The binder covered a largely helical surface of an XRE-family helix-turn-helix transcriptional regulator from Armatimonas, where aromatic side chains lay among lysines and arginines. None of these binders was made or assayed, and all structures and outcomes were computed.

Target sequence: MPRGAPRLRTEQDQQNLVGPTVKATRKQLALTQDALCARLATATSGRWSPTIFDIYRIESQRRIVSDMELLALAIALECDLYDLLGTTKEATTLPG

Starting 64-residue minibinder: MSVDELLARFPVRYRDLAFMFIQELARERGVSTSDERFIDEVADVVTDMVRSRMEDDRDAAAAQ

The two are predicted to dock like this:
Amino acid sequence: MPRGAPRLRTEQDQQNLVGPTVKATRKQLALTQDALCARLATATSGRWSPTIFDIYRIESQRRIVSDMELLALAIALECDLYDLLGTTKEATTLPG
Amino acid sequence: MSVDELLARFPVRYRDLAFMFIQELARERGVSTSDERFIDEVADVVTDMVRSRMEDDRDAAAAQ
Repeated sequence: MPRGAPRLRTEQDQQNLVGPTVKATRKQLALTQDALCARLATATSGRWSPTIFDIYRIESQRRIVSDMELLALAIALECDLYDLLGTTKEATTLPG
Repeated sequence: MSVDELLARFPVRYRDLAFMFIQELARERGVSTSDERFIDEVADVVTDMVRSRMEDDRDAAAAQ
């Protein structure tokens, strides 16, 4: 990618890879979006205090997720980073 | 349309949530919630957000 290129999007023009898995995992844990927000604030020692608006935007893939936010999501959802990303360590192409 | 017209599309118990979504979108764009062109532009997204929450609430109630 040349410098100054637009942010990378999925083939469906979405802003992150993890949204659907975040939603599915949260629901499997029987967590509300508010409960997930609370877990994220705890996991980041208050450095990131997302609202349910932020969670909706992440889950619908309408918001970029940084590497630090991705790690916080994995901690809060008690799941593996590769599972969130929808790929494996062996992958040779970008999923999505 | 007005913000009140959009809110009227939702059950009363979801209107505060819908308004919060509208306020957050307005803040991101630097516009007022009284800007009817803005309300027209976000009506579908706000509807999707509220319906997603209604689905979550329905699923949670069914799991009890």

The binder's second helix lay against target I52, F53 and R57, while its third ran past F53, Y56, R62, K23, R26 and K27. Each trial was compared with the parent sequence, the best design up to that point.

What V to I at position 45 and M to R at 49 did to predicted binding in trial 1 was weaken it greatly. Both sat in the third helix, where V45 had grazed target Y56 and R62, and M49 had rested against F53 and Y56. No reliable pose emerged, perhaps because a charge suited that aromatic patch poorly.

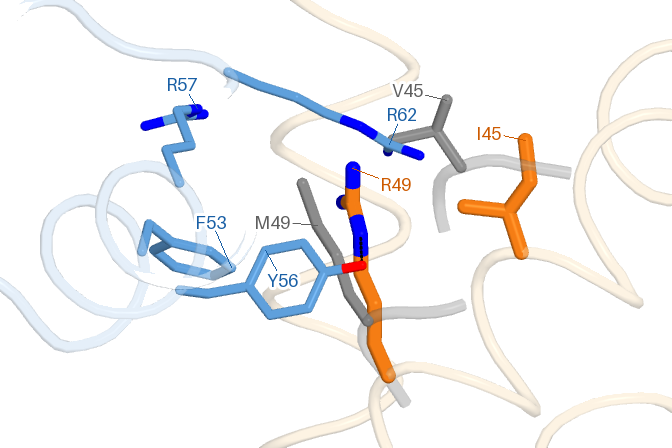
Binder M to R at 49 and V to I at 45 near target F53, Y56, R57 and R62, with old side chains gray, new ones orange and target residues blue. Each close-up shows one of several predicted models, with close polar atoms joined by dashes; the text counts only contacts that most of the models share.

In trial 2, E to Y at position 28 and E to Q at 55 rendered the modelled binder less sticky, with no dependable placement. Binder E28, in the second helix, had touched target F53 and paired with R57, a salt bridge tyrosine could not make. E55, in the third, had only brushed target K23.

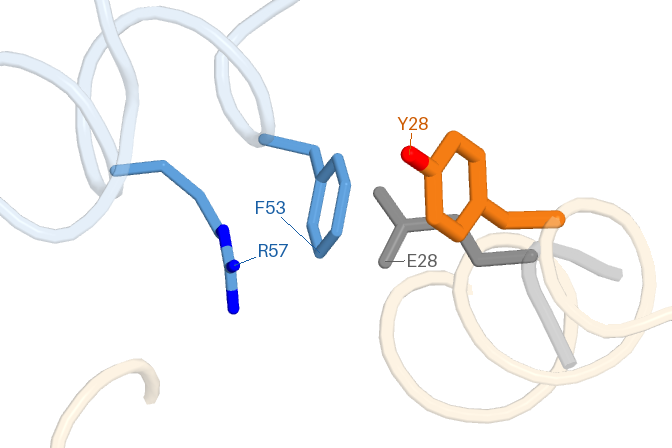
Binder E to Y at 28, with target F53 and R57.

Trial 3, F to W at position 21 and E to Q at 28, made predicted binding weaker and the pose uncertain. Binder F21, in the second helix, had nestled against target I52 and F53. Tryptophan may have been too bulky there, and glutamine lacked the charge to pair with target R57.

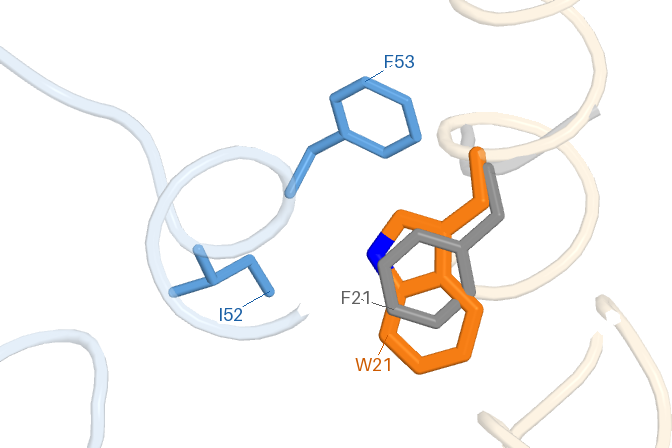
Binder F to W at 21, overlaid on the parent's pose beside target I52 and F53.

What E to R at position 24, L to V at 25 and E to A at 55 did in trial 4 was strengthen predicted binding greatly. Binder E24 had leaned on target F53; R24 instead hydrogen-bonded to T51 and formed a salt bridge with D54, despite the like charge of R57 nearby. V25 gave up leucine's contact with F53 and just reached R57, while A55 made no lasting contact.

Around them, binder L17 and M20 settled against target F53 and F21 reached Y56, while M20 left I52 and E28 left F53. The new polar contacts plausibly helped, though no substitution was tested alone. All three entered the parent sequence.

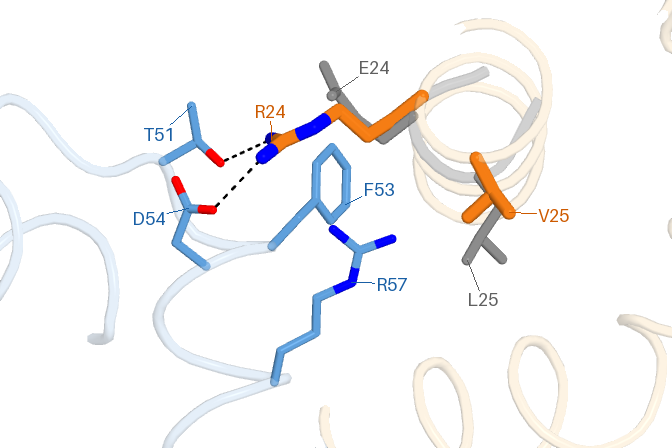
Binder E to R at 24 and L to V at 25, with target T51, F53, D54 and R57.

In trial 5, R to W at position 24 and D to W at 56 left the modelled binder far less sticky, without a trustworthy pose. Binder D56, in the third helix, had paired with target K23, R26 and K27, although close to the like-charged E59. Tryptophan could replace neither those salt bridges nor the one from binder R24 to target D54.

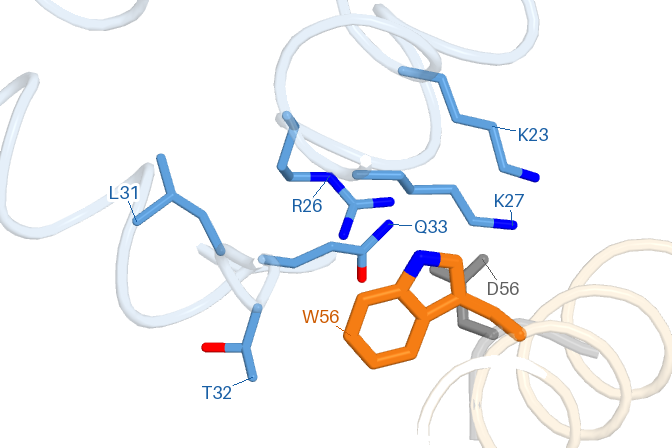
Binder D to W at 56, overlaid on the parent's pose near target K23, R26, K27 and Q33.

Trial 6, M to R at position 20 and A back to E at 55, made predicted binding stronger. Binder R20 lay against target F53 as methionine had, R24 now touched that ring too, and E55 came lightly into contact with target K27. Arginine can stack on aromatic rings and glutamate complements lysine, but the contacts did not settle which mattered. Both substitutions were carried forward.

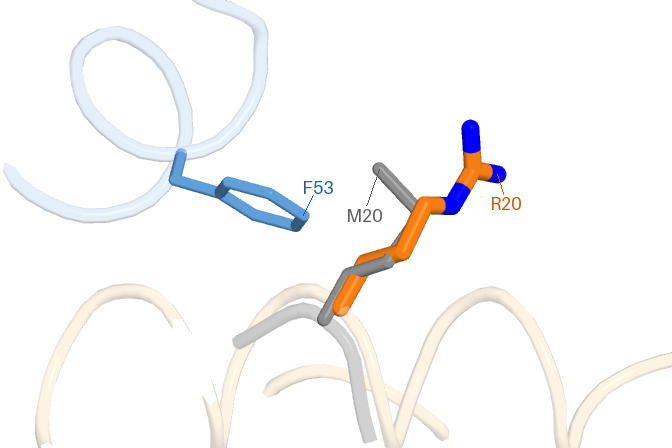
Binder M to R at 20, with target F53.

What M to I at position 49 and S to Q at 52 did in trial 7 was sharply weaken predicted binding, leaving the pose unresolved. Binder S52, in the third helix, had hydrogen-bonded to target K23 and sat against Y56. Glutamine may have crowded that spot, and branched isoleucine may have missed methionine's fit against target F53 and Y56.

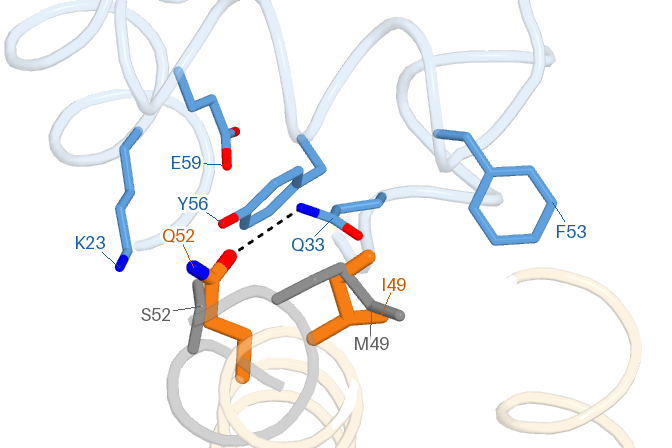
Binder S to Q at 52 and M to I at 49, with target K23, F53 and Y56.

In trial 8, F to H at position 21 and R to A at 53 rendered the binder much less sticky in the prediction, with no secure placement. Binder F21 had contacted target F53 and Y56, which probably suited a more polar ring less well. Binder R53, in the third helix, had merely skimmed target Q33 and I52.

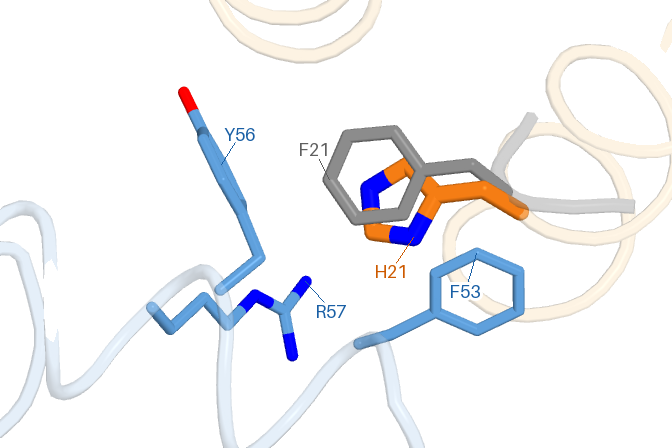
Binder F to H at 21, overlaid on the parent's pose beside target F53, Y56 and R57.

Trial 9, E to R at position 28, D to K at 48 and D to Y at 56, made predicted binding far weaker and the pose unreliable. These binder acids had paired, respectively, with target R57, with R62, and with R26 and K27; D48, in the third helix, had also hydrogen-bonded to target Y56. Reversing two charges and removing another probably replaced attraction with repulsion.

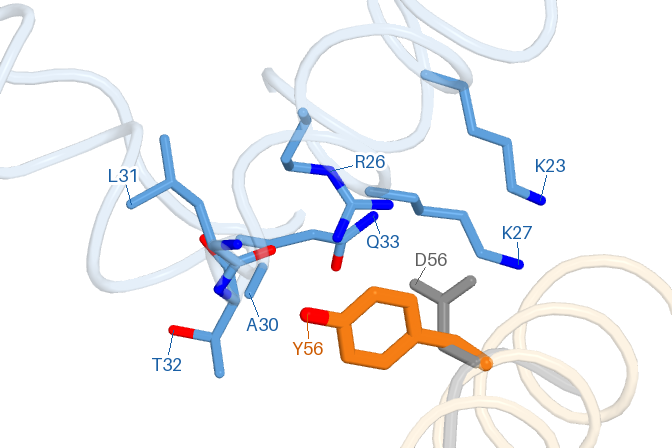
Binder D to Y at 56, overlaid on the parent's pose near target K23, R26 and K27.

What L to M at position 17, M to A at 49 and D to S at 56 did in trial 10 was weaken predicted binding severely. Binder L17 had bordered target F53, as methionine might also have done, though no firm pose showed it. Alanine offered target F53 and Y56 little surface, and serine offered R26 and K27 no charge.

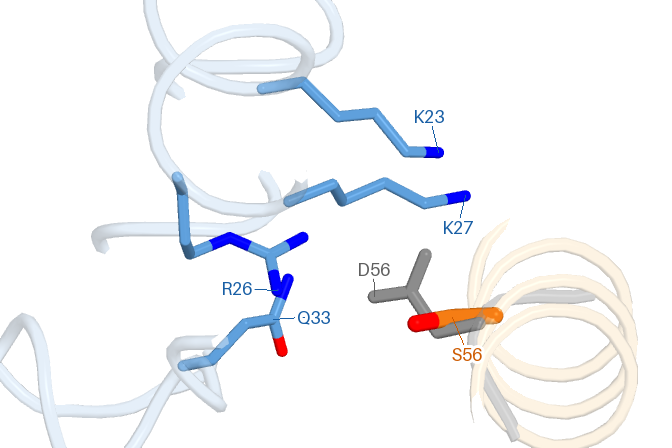
Binder D to S at 56, overlaid on the parent's pose near target K23, R26 and K27.

In trial 11, D to P at position 56 and D to S at 59 left the modelled binder far less sticky and its position uncertain. Both third-helix aspartates had paired with target K27, and binder D56 with R26 as well. Besides the loss of charge, proline may have disrupted the helix.

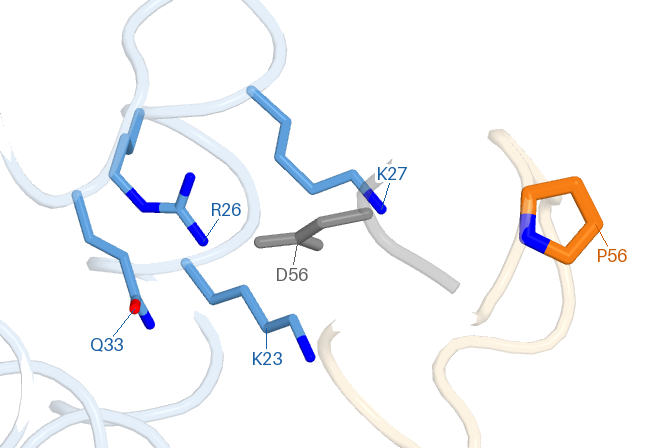
Binder D to P at 56, overlaid on the parent's pose near target K23, R26 and K27.

Trial 12, F to W at position 21 and M to R at 49, made predicted binding much weaker, with no convincing pose. Binder F21 and M49 had both met target F53 and Y56, so added bulk and charge may have spoiled a shared hydrophobic contact.

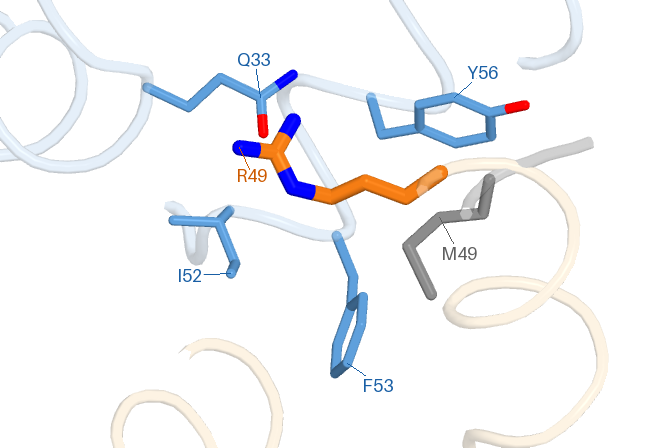
Binder M to R at 49, with target I52, F53 and Y56.

What F to I at position 21, R to N at 24 and E to A at 55 did in trial 13 was weaken predicted binding greatly and unsettle the pose. Isoleucine offered target F53 and Y56 no ring, and short, neutral asparagine could not form a salt bridge with D54. Binder A55 had appeared in an earlier parent, making it the least likely cause.

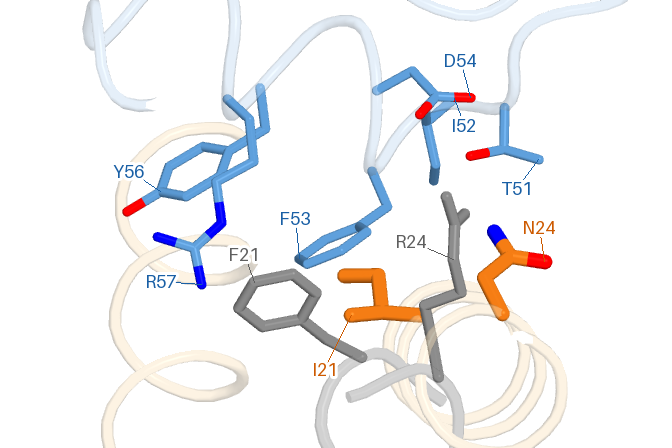
Binder R to N at 24 and F to I at 21, with target T51, F53, D54 and Y56.

In trial 14, R to V at position 20 and R to L at 24 rendered the modelled binder far less sticky, without a dependable pose. Both arginines had flanked target F53. Their shorter, nonpolar replacements may have covered it less well, and leucine could not keep the polar contacts with target T51 and D54.

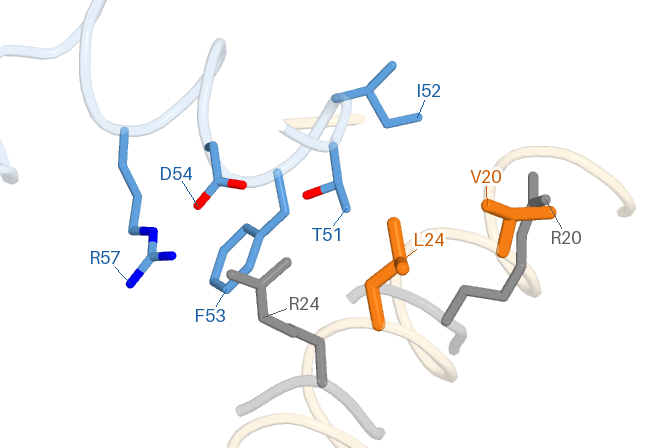
Binder R to L at 24 and R to V at 20, with target T51, F53 and D54.

Trial 15, L to Q at position 17 and V to G at 45, made predicted binding far weaker and the placement doubtful. Binder L17 had lain against target F53, and V45 against Y56 and R62. Both substitutions removed hydrophobic surface, and glycine may also have loosened the third helix.

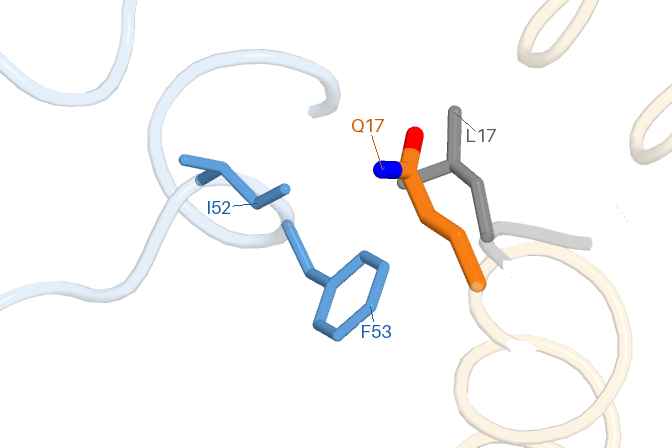
Binder L to Q at 17, with target I52 and F53.

What F to Y at position 21, R to E at 24 and S to A at 52 did to predicted binding in trial 16 was weaken it. Binder Y21 kept target F53 and Y56 and added a hydrogen bond to R57. E24 still touched F53 and now paired with R57, but lost T51 and faced the like charge of D54. Binder A52 stayed against target Y56 without serine's hydrogen bond to K23. The new contacts apparently did not offset those losses.

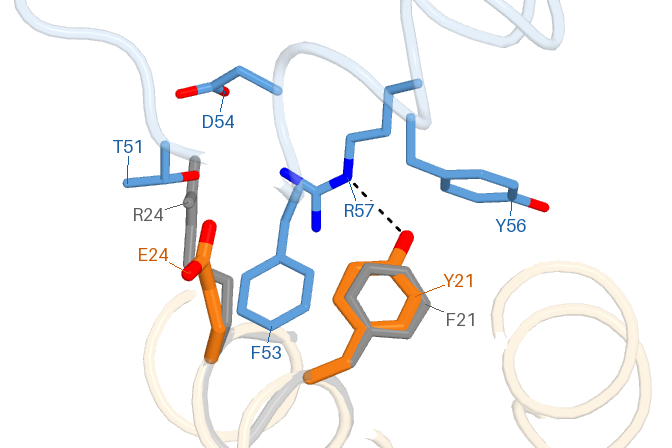
Binder R to E at 24 and F to Y at 21, with target T51, F53, D54, Y56 and R57.

The best design came from trial 6 and was predicted to bind far better than the start, with a confidently modelled interface. It retained M to R at position 20, E to R at 24 and L to V at 25.

Final sequence: MSVDELLARFPVRYRDLAFRFIQRVARERGVSTSDERFIDEVADVVTDMVRSRMEDDRDAAAAQ

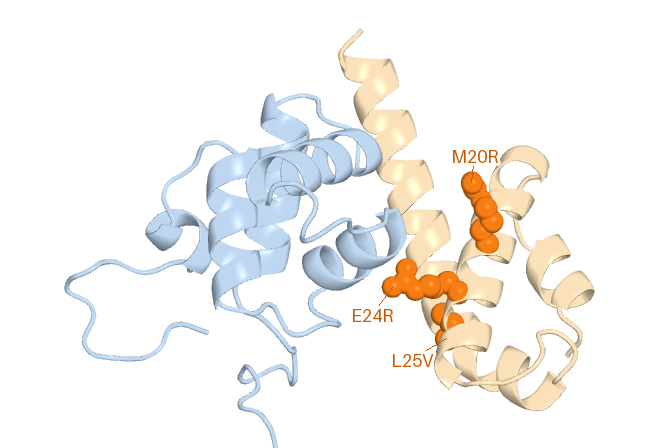
The final complex, with the target pale blue, the binder pale orange and side chains differing from the start as orange spheres.

The predictions favored a hydrophobic cover for target F53 and Y56, supplied by binder L17, F21, V45 and M49, with R20 and R24 alongside F53. At binder position 24 they favored a long, positive side chain reaching target T51 and D54, and at 52 a small hydrogen-bonding one facing K23. Acids suited the basic rim: binder E28 for target R57, D48 for R62, D56 for R26 and K27, and D59 for K27.

The changes to avoid were removing or reversing those charges, replacing binder F21, M49 or R24, and stripping hydrophobic surface from positions 17 and 45. Because every trial combined substitutions, these preferences remained inferences about each position.